Side-chain edits in a minibinder against PTS sugar transporter subunit IIB

The surface covered by the binder on PTS sugar transporter subunit IIB, from Lactobacillaceae, consisted mainly of one helix face and its neighbouring loops. Methionines and a valine made much of it hydrophobic, while polar side chains lined the far end of the helix. All structures and binding outcomes described here were computed, and experiments might show otherwise.

Target sequence: MKVLVTCRNGMGTSTMLTVQVQNVASKNGWDVDCEHASLDAVGSFHGDLIISLSDVAQELKDEGVKTPIIGINSLMDANEIEQKMTPYIGK

Starting binder, 87 residues: SRREAAAALERVLQGMESLLRQMDGLRGRASRVDQQIRRNYQKLAREFIRAARAAQSLAEIREFHEDALAFEELLKVGLGQFRAALQ

The predicted pose of the binder on its target:
């Protein structure tokens, strides 16, 4: 499964969220190919899932992005990340 | 000021590096999954630190400082989990 982790600005948030996504995948044995980038990458992304913080996720949905998007409310909450990713695993 | 902001950021980045050294001290002692999780932390935190140290403007430094505080907290959680798993 190919995942794009994205944030509004620079490196910080997307890097931290990527650590959490990769750790959740490692703990569960999920086959996740994860990359992180700024919002500019969304238009050229042809993978399976986009992950961001909730405000960015809502903006992307409002813009008509068709790729599935999950919004994370707390960077520190690995359970939230796992629960929201689980429906997409193995699809 | 920019100088004060850069000094505050640098202190947090040095704290992050200390946490990464503590994680490295646990290498070879944990499960294969925990070793991969440790490598995930180390790779991405090092990438972050390099980018943060390259920040030039006050706005960039302030943004990295907020993110660094959060990342340091994340590293503390991760390190605590590794230590608990070894007990």

The binder met this surface with two helices. Its second helix contributed I37, N40, Y41, L44, F48 and A51, and its third contributed E63, F64, D67, A70, F71, E73 and L74. Each mutant was made from, and compared with, the best design so far, called the template. Below, residues belong to the binder unless assigned to the target.

The I37T/L74I mutant was predicted to bind far more weakly than the template. I37 had rested against target N23 and K27, whereas the smaller threonine only grazed target N23 and S26. Isoleucine at 74 kept target M16 and M76 but lost target Q20. N40 and E63 also lost their hydrogen bonds, although Y41 gained one to target N23. Poorer packing at either edited site may have been responsible.

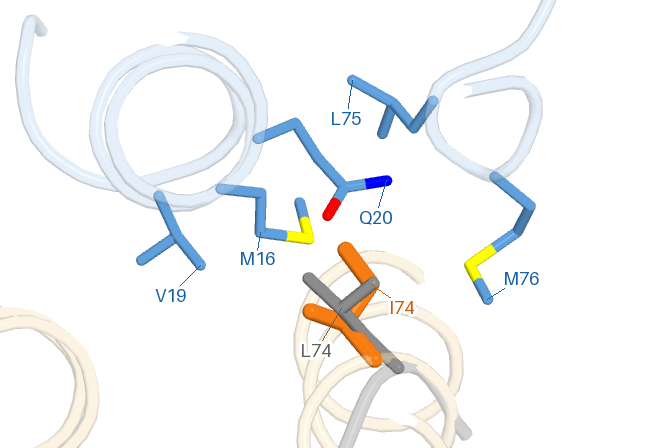
L74I beside target M16, V19, Q20 and M76, with the old side chain in gray, the new one in orange and target residues in blue. The close-ups each come from a single predicted structure, whose polar contacts are dashed; only those that persist from model to model count as bonds in the text.

When N40Q and L74R were made, predicted binding was far worse. No reliable bound arrangement emerged, so the new contacts were unknown. A charged arginine may have been a poor replacement for leucine between target M16 and M76, but the longer amide at 40 could also have contributed.

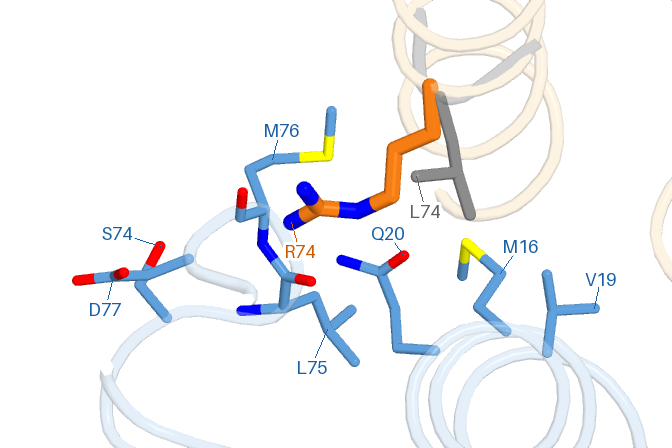
L74R laid onto the template's pose, near target M16, V19, Q20 and M76.

The computed effect of N40T was to leave the interaction about the same, and the edit was not kept. Asparagine had touched target Q22 and hydrogen-bonded to target N23 and S26; threonine lay against target V19 and Q22 without those bonds. They therefore seemed dispensable, or replaceable by packing.

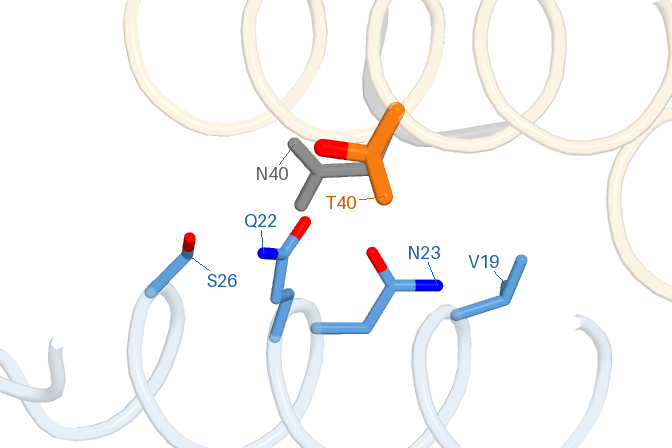
N40T with target V19, Q22, N23 and S26.

With F71L present, the binder's modelled hold loosened greatly. Phenylalanine had spanned target T15, M16 and V19, while leucine fell short of the valine. L74 picked up that contact, and L44 lost target T15. The broad ring probably filled this central patch in a way that leucine could not.

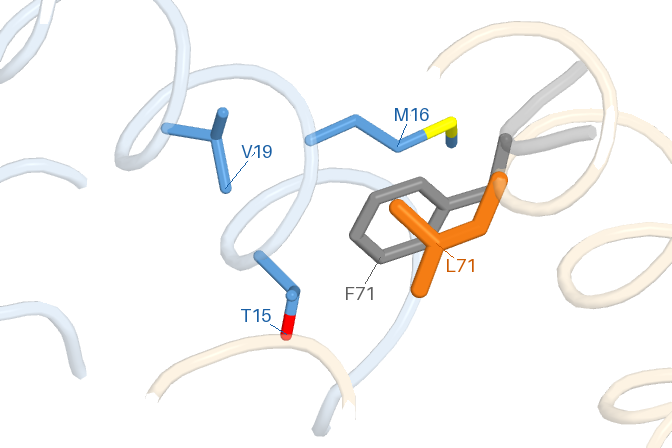
F71L with target T15, M16 and V19.

The N40H mutant paralleled the template in predicted binding and was set aside. Histidine stayed against target Q22 and hydrogen-bonded to target Q22 and S26 instead of N23 and S26. This polar patch apparently accepted more than one bonding pattern.

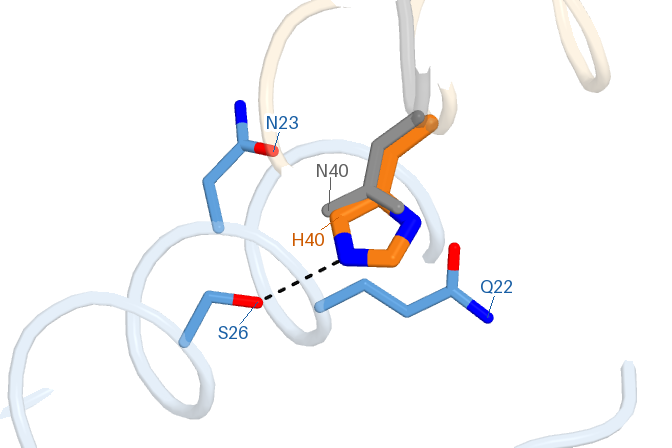
N40H with target Q22, N23 and S26.

When E63H was made, the binder was expected to bind about equally well, and the template stood. Glutamate had hydrogen-bonded to N9 in a target loop, which histidine merely brushed, suggesting that the bond contributed little.

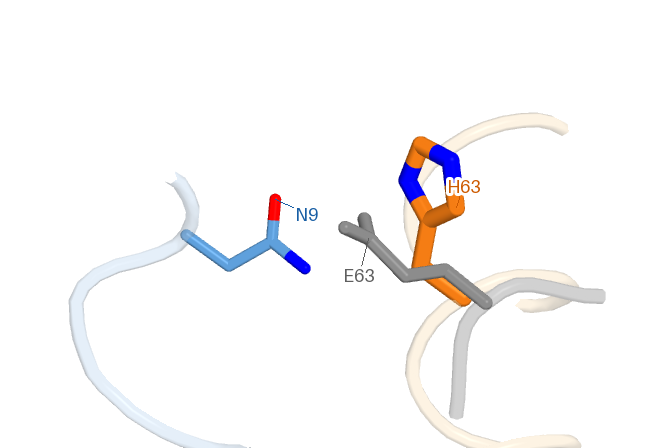
E63H beside target N9.

The main consequence of I37F was a weaker predicted interaction. The ring retained isoleucine's contacts with target N23 and K27 and added target S26, while N40 lost its hydrogen bond to that serine. The bulkier side chain may have crowded this polar end of the site.

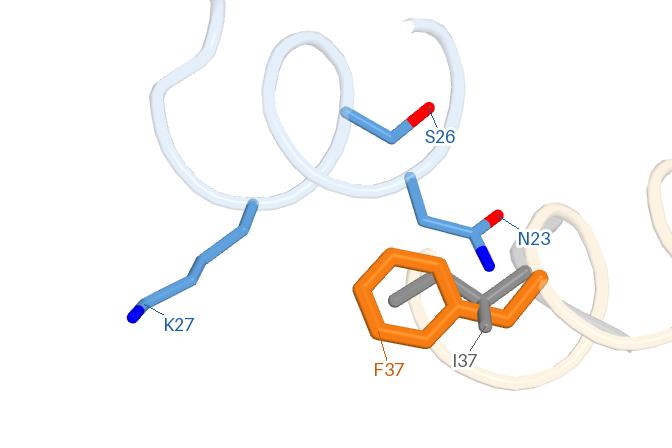
I37F with target N23, S26 and K27.

With I37M and L74K in place, the computed hold slackened sharply. Methionine at 37 kept target N23 but lost target K27. Lysine at 74 hydrogen-bonded to target Q20 and still touched target M76, yet gave up leucine's contact with target M16. The new bond apparently could not offset the lost packing, though the two edits' effects were not separable.

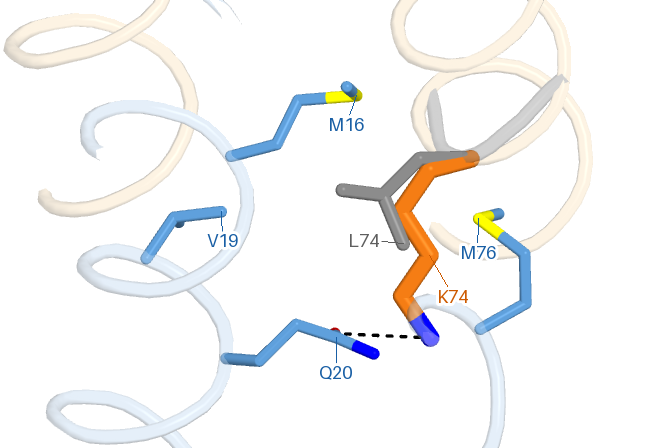
L74K with target M16, V19, Q20 and M76.

The A51W mutant roughly matched the template in modelled binding and was not retained. Tryptophan preserved alanine's contact with target M11 and extended to H36 on a target strand. There seemed to be room for a large residue here, but no reward for it.

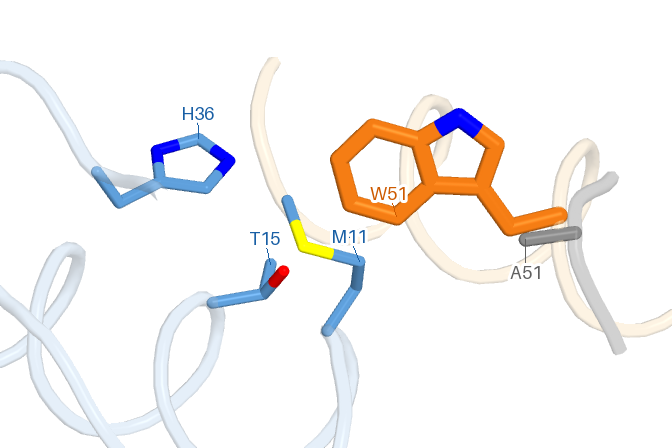
A51W with target M11, T15 and H36.

When L44N was made, the binder was predicted to bind better, and this mutant became the template. Leucine had lain against target T15, T18 and V19. Asparagine kept the latter two and added a hydrogen bond to target Q22. A small amide plausibly suited this boundary between hydrophobic and polar surface, where it could both pack and bond.

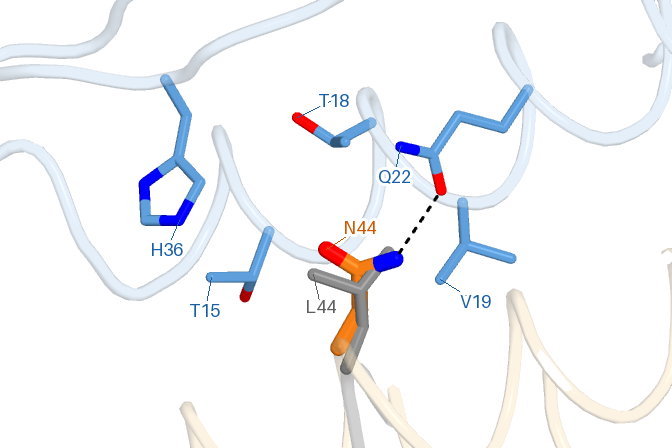
L44N with target T15, T18, V19, Q22 and H36.

The predicted effect of Y41L was to weaken the interaction. Both side chains touched target V19, but with leucine, the neighbouring N40 lost its hydrogen bonds to target N23 and S26. Since N40T had shed those bonds without penalty, the cause may instead have been the shape or support provided by the tyrosine ring.

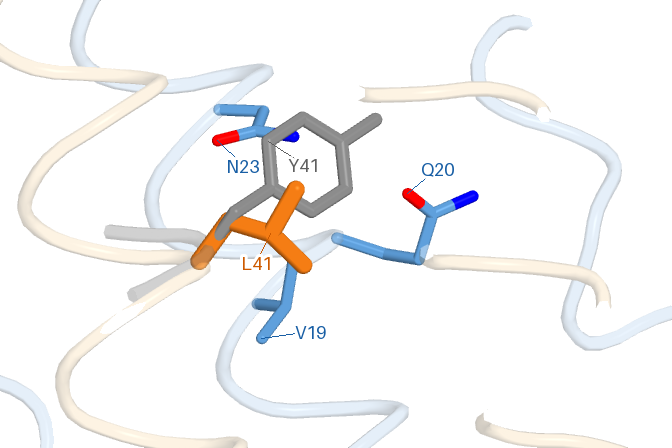
Y41L with target V19, Q20 and N23.

With E63P and E73N present, the modelled hold stayed about the same, and neither edit was kept. Proline removed the hydrogen bond from position 63 to target N9, and asparagine removed the glancing contact from position 73 to target M76. Neither glutamate appeared important for binding.

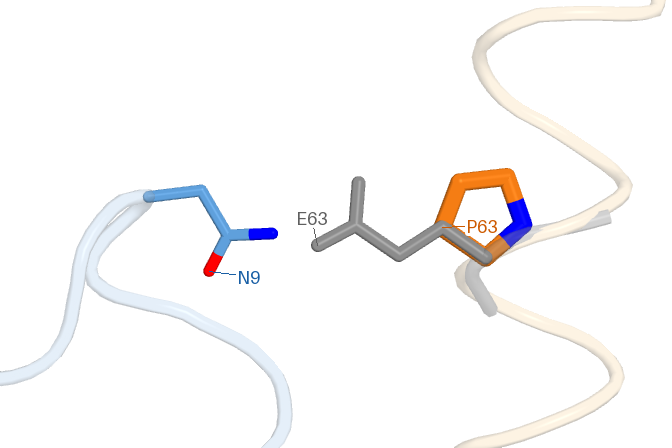
E63P beside target N9.

The V77M mutant was on a par with the template in predicted binding, so valine remained. Valine had made no stable contact, and the longer methionine only skimmed target M76, presumably too lightly to matter.

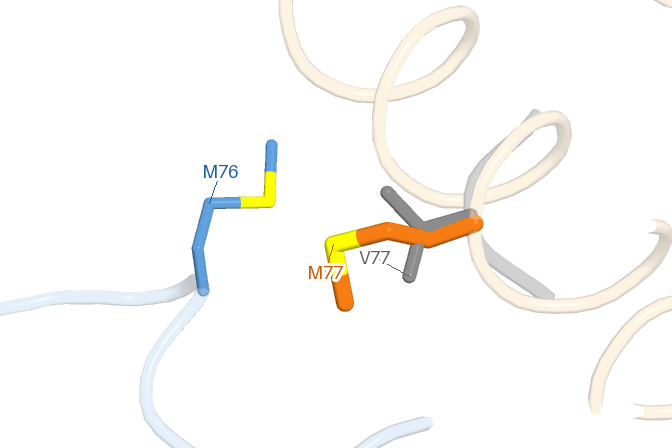
V77M beside target M76.

When N40D and N44M were made together, computed binding was worse. Aspartate still touched target Q22 but lost the hydrogen bonds to that residue's backbone and to target N23 and S26. Methionine spread across target T15, T18, V19 and H36, but lacked the bond from N44 to target Q22. Wider packing apparently did not compensate for dismantling the polar network at both positions.

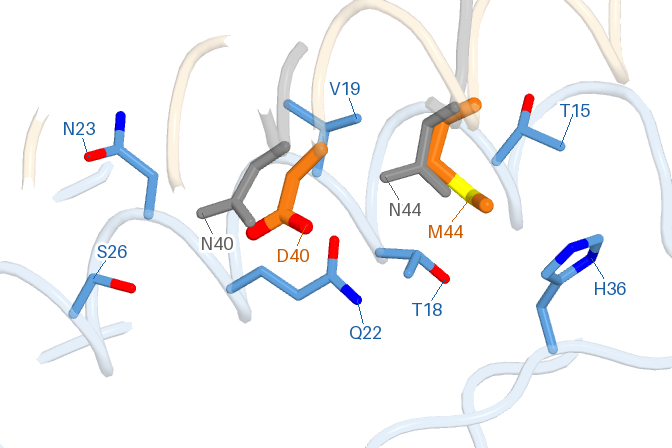
N40D and N44M with target T15, T18, V19, Q22, N23, S26 and H36.

The joint effect of N40L and N44I was a much weaker predicted interaction. The binder could not be placed on the target with confidence. Neither new side chain can form hydrogen bonds, so leaving target Q22, N23 and S26 without their asparagine partners was a plausible, though unconfirmed, cause.

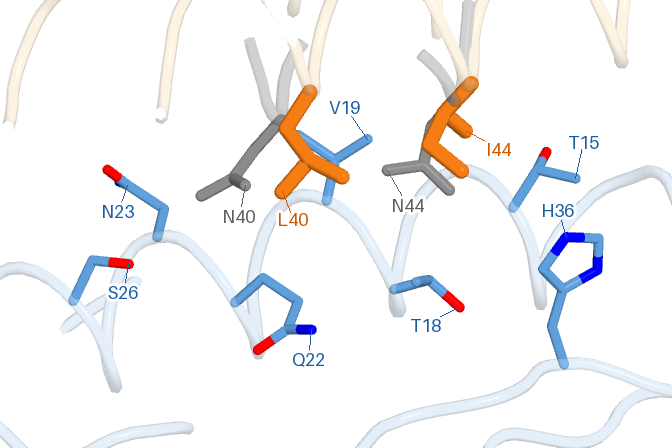
N40L and N44I laid onto the template's pose, near target T18, V19, Q22, N23 and S26.

With E73L and L74F present, the predicted hold tightened, and both edits joined L44N in the template. Phenylalanine kept the contacts of L74 with target M16, Q20 and M76 and added target V19, while position 73 lost its faint contact with target M76. Elsewhere, F48 reached target M11, D67 gained a hydrogen bond to the backbone of target G12, and E63 lost its bond to target N9. Fuller hydrophobic packing by the ring could explain the gain, but neither edit was tested alone.

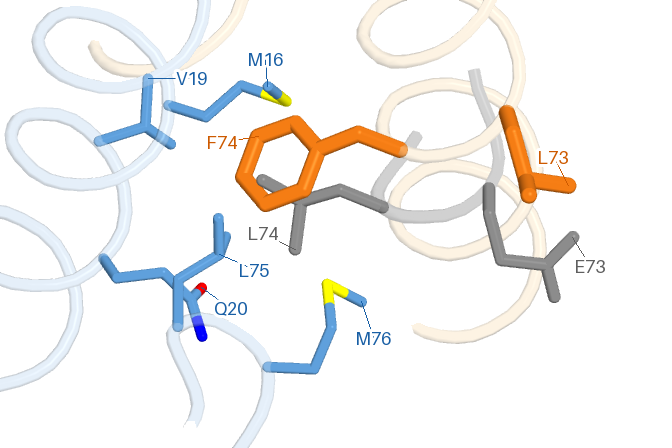
E73L and L74F with target M16, V19, Q20, L75 and M76.

The G15R mutant was comparable to the template in computed binding and was not carried forward. This position lay in the binder's first helix, where neither glycine nor arginine engaged the target consistently.

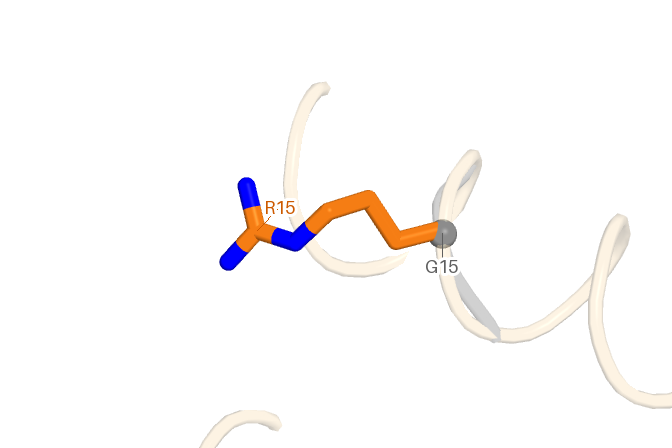
G15R, with no target residue near enough to be drawn.

When F82L was made, the binder was predicted to bind better, and the edit was kept. Neither phenylalanine nor leucine at this position, late in the third helix, made lasting contact with the target, so the contacts did not explain the gain.

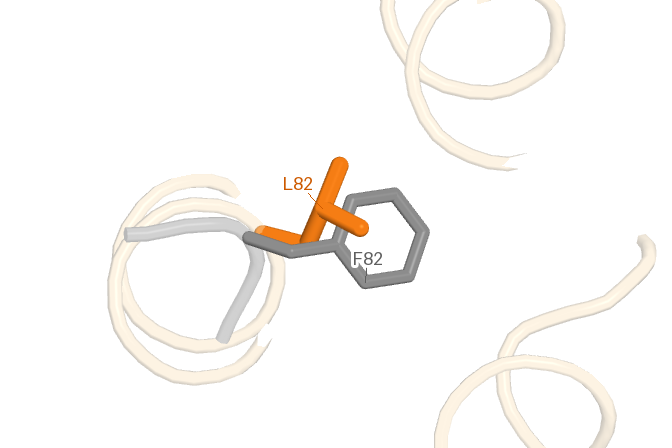
F82L, with no target residue near enough to be drawn.

The best design overall carried L44N, E73L, L74F and F82L. Its predicted binding was far better than that of the starting binder, and its interface was modelled with confidence.

Final binder: SRREAAAALERVLQGMESLLRQMDGLRGRASRVDQQIRRNYQKNAREFIRAARAAQSLAEIREFHEDALAFELFLKVGLGQLRAALQ

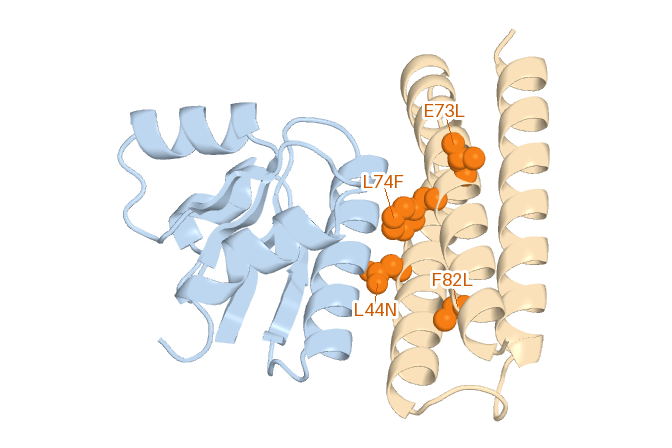
The final complex, with the target in pale blue, the binder in pale orange and side chains that differ from the start as orange spheres.

Taken together, the predictions favored aromatic side chains over the hydrophobic centre of the site: Y41 on target V19, F71 on target T15 and M16, and F74, introduced alongside L73, across target M16, V19, Q20 and M76. Toward the polar end, they favored asparagine at 44, bonded to target Q22, a neutral polar residue at 40 (asparagine, threonine or histidine), and isoleucine at 37 against target N23 and K27. F48, A51 and F64 covered target M11, although only position 51 was varied. The substitutions tried at 15, 51, 63 and 77 made little difference, and leucine was preferred at 82 for no evident reason.

The predictions disfavored replacing the rings at 41 or 71 with leucine, or enlarging 37 to phenylalanine. On the less certain evidence of paired edits, they also argued against a positive charge or isoleucine at 74, and against giving up the hydrogen bonds at 40 and 44 together.